# Mutating a minibinder against an Arabidopsis lipid transfer protein

The binder covers a mostly helical surface of non-specific lipid transfer protein GPI-anchored 8 from Arabidopsis thaliana, where hydrophobic side chains lie among polar and charged ones.

Target sequence: QFFGDVQQAMRCVAKLMPCQPYIHLSIPPPPLCCNPMKQIAEKDVSCLCTAFKHPDLLRFLALTKENAIKILDSCGINHDPSVCNKTNPSSPAALPEAATS

Starting minibinder, 71 residues: NNVNYTRRELKIIIRIEERKIRRQIKKLRPEKAKTARRFFRDVKAAPNPQDKKDLLIFLLTAIRRPVRAQQ

Co-folded model of the target and the binder:
């Protein structure tokens, strides 16, 4: 647990590696990339938040928080940037999606 | 990838992967080597041998991949 935070971050980032070829591209990523991202955003938000707590790990893999958020947006995945400021994962389904037009 | 390794086999694989990582770190630029050594320490502390093997393979892959070739 005390050593598991970085290891958890690595496991989470490993799931995002299929997205790495698409971080420099302007086109929507394929399902090989978007499906793991969607699963993380829907069912394992703490995994994503753990990865964001380790910007040096992301940078080591040529990723940034901005790249990861861009991929989420390109995949059409709803995300709440404030969800990682809390210890309790909350459902973003309560957010007004219609206001994002 | 779905091969079930015995505890002894995992220990051997881990030793091999750790040696490969140490060799690759010596080839990295100083700033990347420093970061790689930090993550290597964290992975070596993993208590589950299956986890450690998987994380070592991931770390080696990340070290070897010249993402954007930004040397």
């Amino acid at each position: 647990q005390f050593f598991g935070d970085v290891q958890q971050a690595m496991r989470c980032v490993a799931k995002l590696m299929p997205c790495q070829p698409y971080i420099h591209l302007s086109i929507p990523p394929p399902p090989l990339c978007c499906n793991p991202m969607k699963q993380i955003a829907e069912k394992d938000v703490s995994c994503l938040c753990t990865a964001f707590k380790h910007p040096d790990l992301l940078r080591f893999l040529a990723l940034t928080k901005e790249n990861a958020i861009k991929i989420l947006d390109s995949c059409g995945i709803n995300h709440d940037p404030s969800v990682c400021n809390k210890t309790n994962p909350s459902s973003p389904a309560a957010l007004p999606e219609a206001a994002t037009s | 990838n779905n091969v079930n390794y015995t505890r002894r086999e995992l220990k051997i694989i881990i030793r091999i992967e750790e040696r490969k990582i140490r060799r690759q770190i010596k080839k990295l630029r100083p700033e990347k080597a420093k970061t790689a050594r930090r993550f290597f320490r964290d992975v070596k502390a993993a208590p589950n041998p299956q986890d450690k093997k998987d994380l070592l393979i991931f770390l080696l892959t990340a070290i070897r991949r010249p993402v954007r070739a930004q040397q």

All structures and effects here come from comparing computed models, and none is measured.

The binder starts with its second and third helices against the target. Its Phe39, Leu55 and Phe58 meet around target Met10, and several side chains gather around target Phe60. Binder Arg38 and Asp51 form salt bridges with target Asp56 and Arg11, respectively. Each mutation is made in the working design, the best sequence so far.

## Phenylalanine in place of Ala46

With phenylalanine in place of Ala46, binding is expected to stay about level with the working design. This loop alanine only grazes target Gln7. The variant cannot be placed reliably on the target, so the ring's contacts are unknown. Alanine stays.

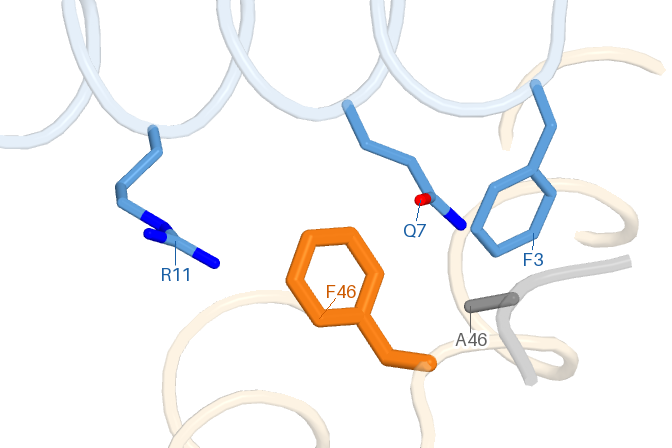
Phenylalanine (orange) in place of Ala46 (gray), with target Phe3, Gln7 and Arg11 (blue). In every panel, a dashed line is a polar contact in that particular model; the text goes by what most predictions agree on, which may be fewer bonds.

## Glutamate in place of Leu55

If we put glutamate in place of Leu55, predicted binding goes down. Leucine rests against target Gln7, Met10 and Arg11. The variant's position is uncertain, but partly burying a carboxylate probably costs more than any attraction to Arg11 repays. Leucine is retained.

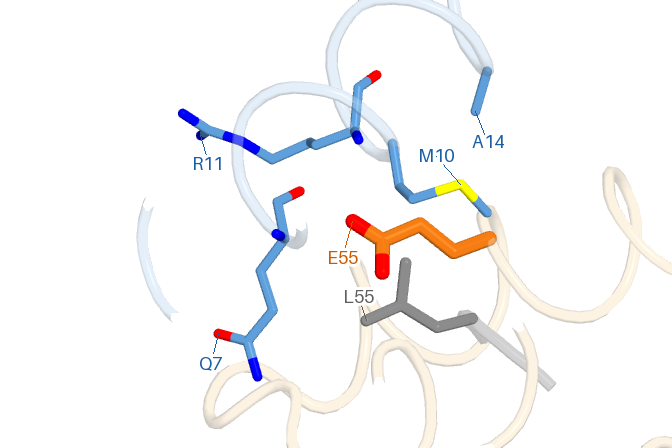
Glutamate in place of Leu55, with target Gln7, Met10, Arg11 and Ala14.

## Tryptophan, glutamine and glutamate in place of Asp42, Leu55 and Arg68

Assessed with tryptophan at 42, glutamine at 55 and glutamate at 68, the binder is predicted to underperform the working design. Asp42 originally contacts target Val6 and Gln7, while Arg68 has no steady partner. Crowding at 42 or loss of the leucine could be responsible, but no dependable complex emerges. None of the mutations is kept.

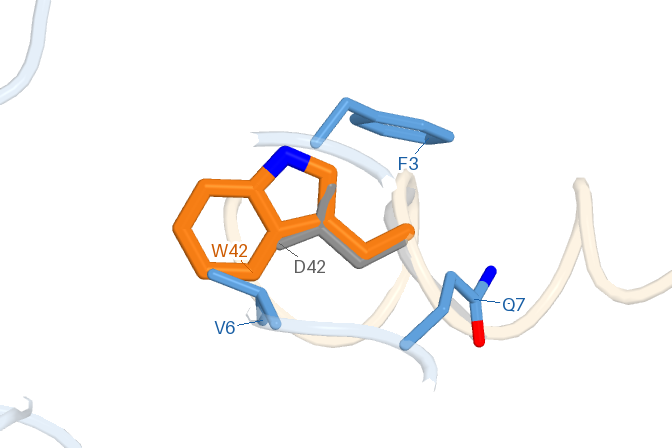
Tryptophan in place of Asp42, with the old binder overlaid on the new pose beside target Phe3, Val6 and Gln7.

## Leucine, valine and lysine in place of Phe39, Ala46 and Pro47

For predicted binding, leucine at 39, valine at 46 and lysine at 47 make this design inferior, and it is set aside. Phe39 reaches target Val6, Met10, Asp56, Leu57 and Phe60, whereas both loop residues merely brush target Gln7. Losing the broad ring is a plausible cause, though it is not isolated and the new contacts are unresolved.

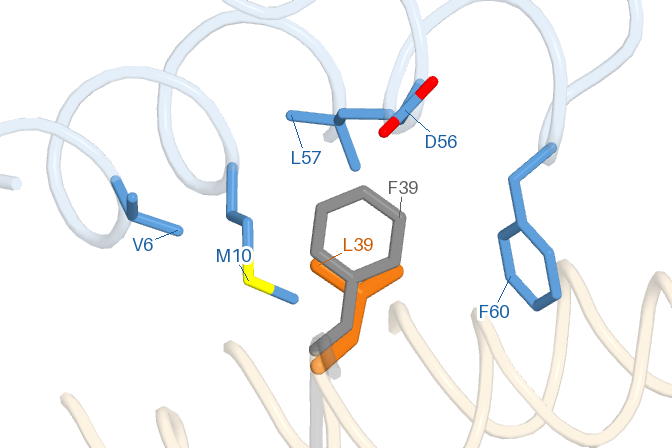
Leucine in place of Phe39, with target Val6, Met10, Asp56, Leu57 and Phe60.

## Lysine in place of Arg68

Once lysine stands in place of Arg68, binding is expected to remain much the same. The new arrangement is uncertain, but the mutation conserves charge at a position that had no lasting target contact. Arginine stays.

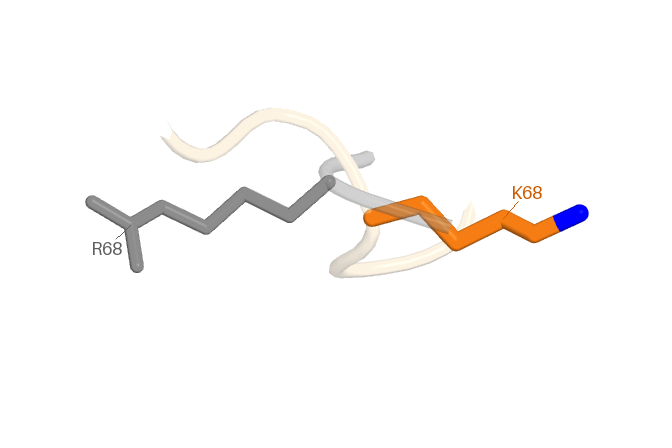
Lysine in place of Arg68, with the old binder overlaid on the new pose and no target residue near enough to draw.

## Isoleucine in place of Val67

Put isoleucine in place of Val67, and predicted binding hardly moves. Valine has no steady contact, and isoleucine only skims target Phe60 and Ala62. Elsewhere, contacts form with target Gln1 and Gln7 while others with Val6, Met17 and Phe60 lapse, perhaps cancelling out. Valine remains.

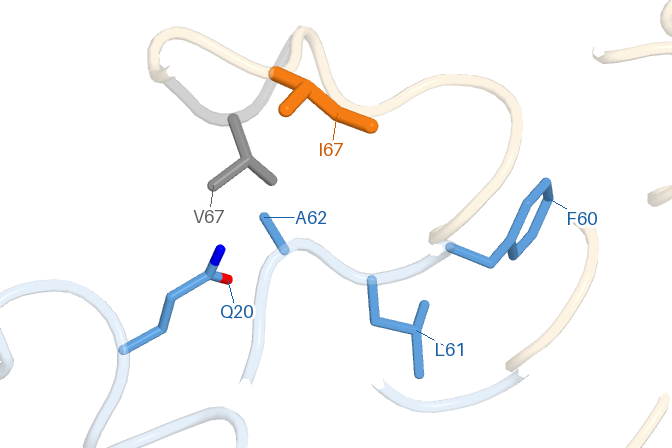
Isoleucine in place of Val67, with target Gln20, Phe60, Leu61 and Ala62.

## Asparagine, methionine and aspartate in place of Leu55, Val67 and Arg68

Modelled with asparagine at 55, methionine at 67 and aspartate at 68, the binder falls short of the working design, which stands. Of the replaced residues, only Leu55 steadily touches the target. A short, polar asparagine probably suits target Met10 poorly, although no reliable structure confirms this and the other mutations may contribute.

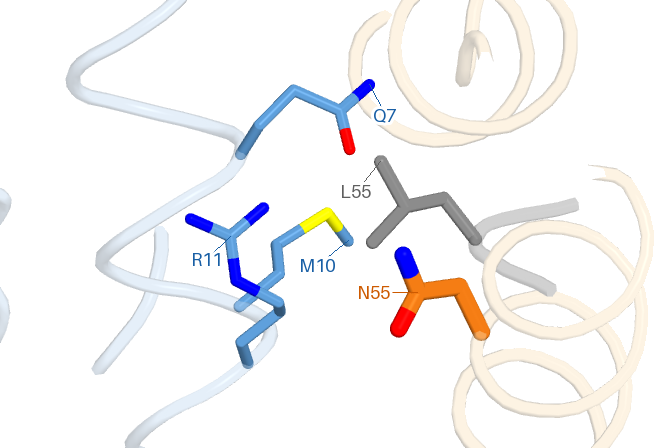
Asparagine in place of Leu55, with target Gln7, Met10 and Arg11.

## Tyrosine in place of Val67

In predicted binding, tyrosine in place of Val67 leaves the binder on par with the working design. Unlike valine, tyrosine reaches target Arg59, Phe60 and Ala62, and hydrogen-bonds to the Arg59 backbone. The binder also gains contacts with target Phe3 and Met17, while its Ile63 leaves target Phe60. The contacts do not explain the lack of benefit, and tyrosine is not adopted.

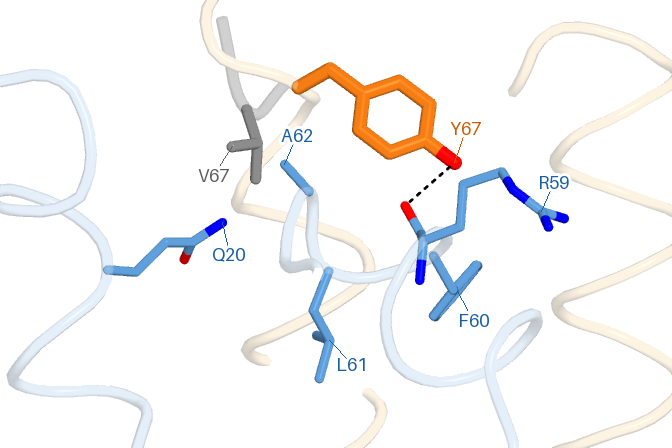
Tyrosine in place of Val67, with target Gln20, Arg59, Phe60, Leu61 and Ala62.

## Lysines in place of Arg38 and Phe39, glutamine in place of Asp51

With lysines at 38 and 39 and glutamine at 51, binding is expected to decrease. These mutations alter the binder's side of both salt bridges and put a charge where a ring met hydrophobic residues. Any of them could hurt, and the resulting geometry is unclear. All are discarded.

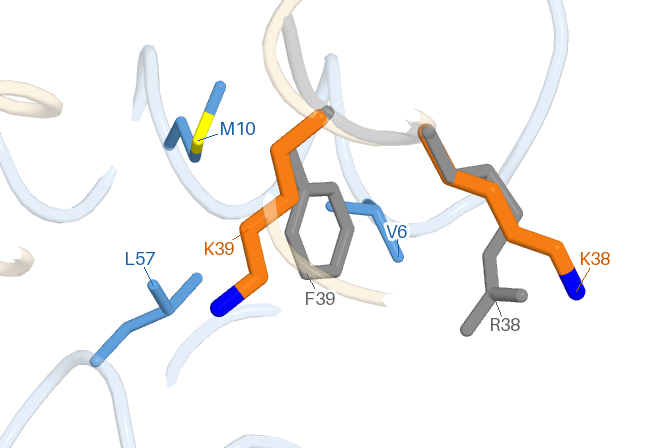
Lysines in place of Phe39 and Arg38, with the old binder overlaid on the new pose beside target Val6, Met10 and Leu57.

## Tyrosine in place of Asp51

If tyrosine goes in place of Asp51, predicted binding drops. Aspartate pairs with the positive charge of target Arg11, which a neutral ring cannot do in the same way. The variant has no trustworthy placement, but lost charge pairing or added bulk is a likely cause. Aspartate stays.

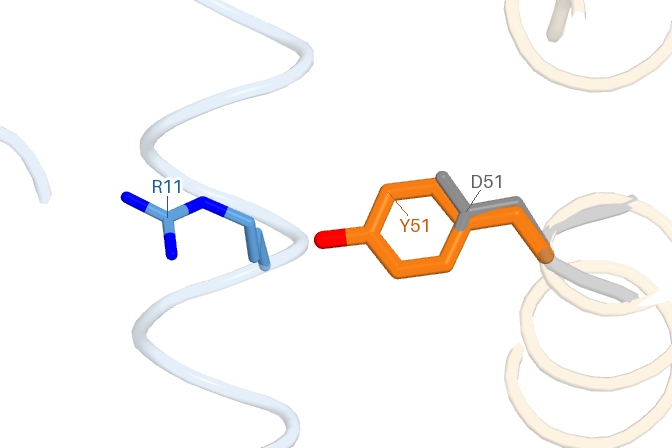
Tyrosine in place of Asp51, with the old binder overlaid on the new pose beside target Arg11.

## Asparagine in place of Pro47

Assessed with asparagine in place of Pro47, the binder is predicted to perform like the working design. Proline scarcely reaches target Gln7, and asparagine finds no steady partner. Binder Arg38 loses its salt bridge and Asp42 leaves target Val6, suggesting that neither contact is decisive. Proline is retained.

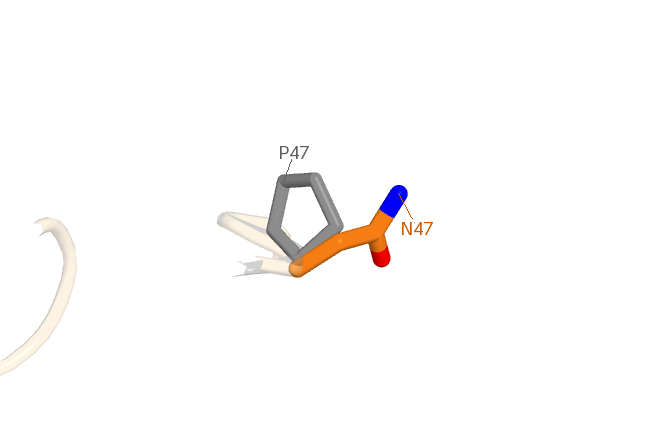
Asparagine in place of Pro47, with the old binder overlaid on the new pose and no target residue near enough to draw.

## Alanine in place of Asp42

For predicted binding, alanine in place of Asp42 makes the binder superior. Alanine preserves the contact with target Val6 and adds one with Phe3. The hydrogen bond to target Gln7 survives because it uses the binder's backbone. Binder Ala45 and Leu59 also gain contacts with target Phe3 and Met10, respectively. A methyl group probably suits this nonpolar patch better than a carboxylate. This becomes the working design.

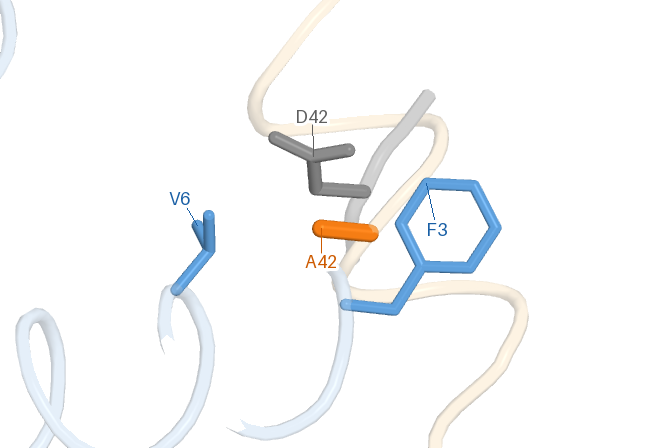
Alanine in place of Asp42, with target Phe3 and Val6.

## Tyrosine, valine and isoleucine in place of Arg38, Pro66 and Val67

Once tyrosine occupies 38, valine 66 and isoleucine 67, binding is expected to increase greatly. In the working design, Arg38 hydrogen-bonds to target His54 and pairs with Asp56. Tyrosine instead lies against target Phe3 and Val6. Val66 meets target Phe60, where proline had no steady contact, and position 67 remains without a partner.

Added hydrophobic packing may explain the gain, and removing proline may steady the helix, but no mutation can be credited alone. All three are carried forward.

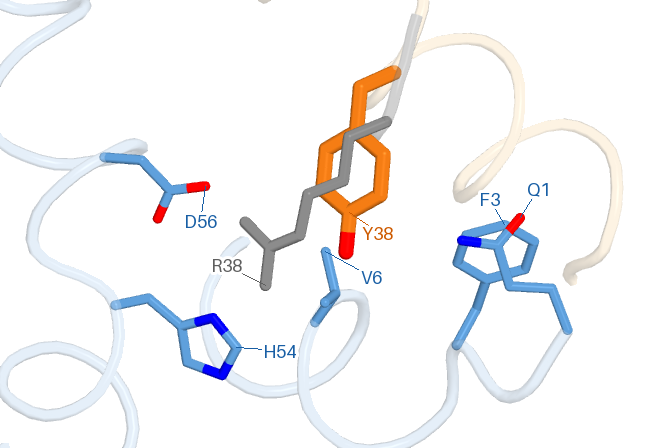
Tyrosine in place of Arg38, with target Gln1, Phe3, Val6, His54 and Asp56.

## Valine in place of Arg65

If we put valine in place of Arg65, predicted binding goes up. Arginine leans on target Met17 and hydrogen-bonds to its backbone, whereas valine touches target Gln20. Binder Lys32 gains hydrogen bonds to the backbone of target Arg59 and Phe60, although binder Ala42 and Ala62 lose contact with target Val6 and Phe60, respectively. The shorter side chain may let the helices settle more favorably. Valine joins the working design.

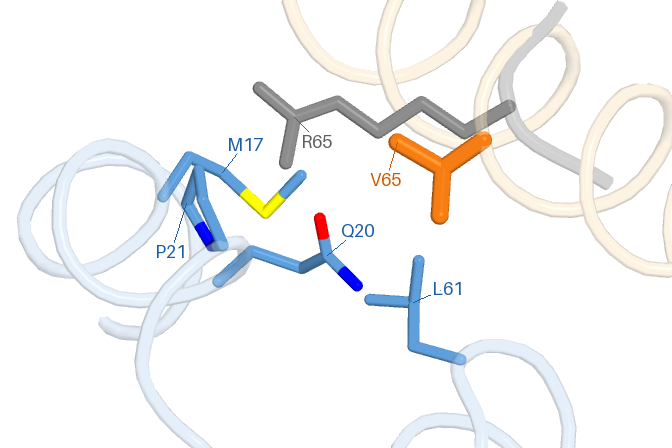
Valine in place of Arg65, with target Met17, Gln20, Pro21 and Leu61.

## Serine in place of Arg41

Modelled with serine in place of Arg41, the binder underperforms the working design. Arginine hydrogen-bonds to target Gln1, while serine, probably too short to do so, only grazes target Phe3. Binder Ala42 regains target Val6, but binder Phe39 loses target Phe60. Arginine is kept.

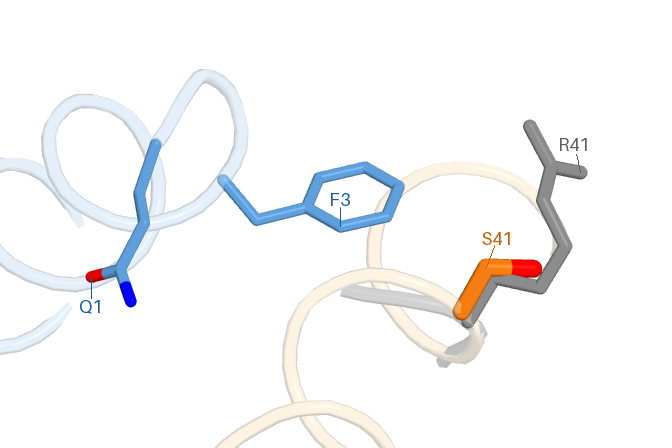
Serine in place of Arg41, with target Gln1 and Phe3.

## What this target wants from a binder

The best design carries Tyr38, Ala42, Val65, Val66 and Ile67, and is predicted to bind far better than the start, with a confidently modelled interface.

Final sequence: NNVNYTRRELKIIIRIEERKIRRQIKKLRPEKAKTARYFFRAVKAAPNPQDKKDLLIFLLTAIRVVIRAQQ

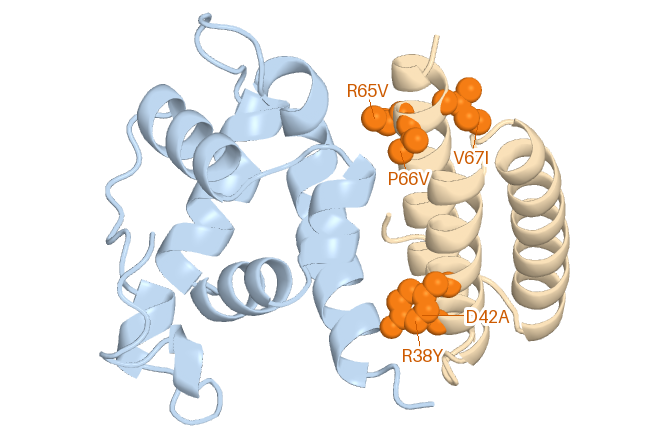
The final complex, with the target pale blue, the binder pale orange and side chains that differ from the start as orange spheres.

The predictions favor a hydrophobic center, with binder Phe39, Leu55 and Phe58 around target Met10. They also favor tyrosine at 38 and small, nonpolar alanine at 42 facing target Phe3, and compact valines at 65 and 66 beside target Gln20 and Phe60. Support for Tyr38 and Val66 comes only from a combined design, and Phe58 is implicated by its contacts alone.

Around this center, the favored design keeps polar links: acidic Asp51 to target Arg11, long Arg41 to target Gln1, and Lys32 to the target backbone. Single mutations at binder positions 46, 47, 67 and 68 make little predicted difference. The models argue against polar or charged residues at 55, tyrosine at 51 and serine at 41, and, less directly, against giving up the aromatic ring at 39.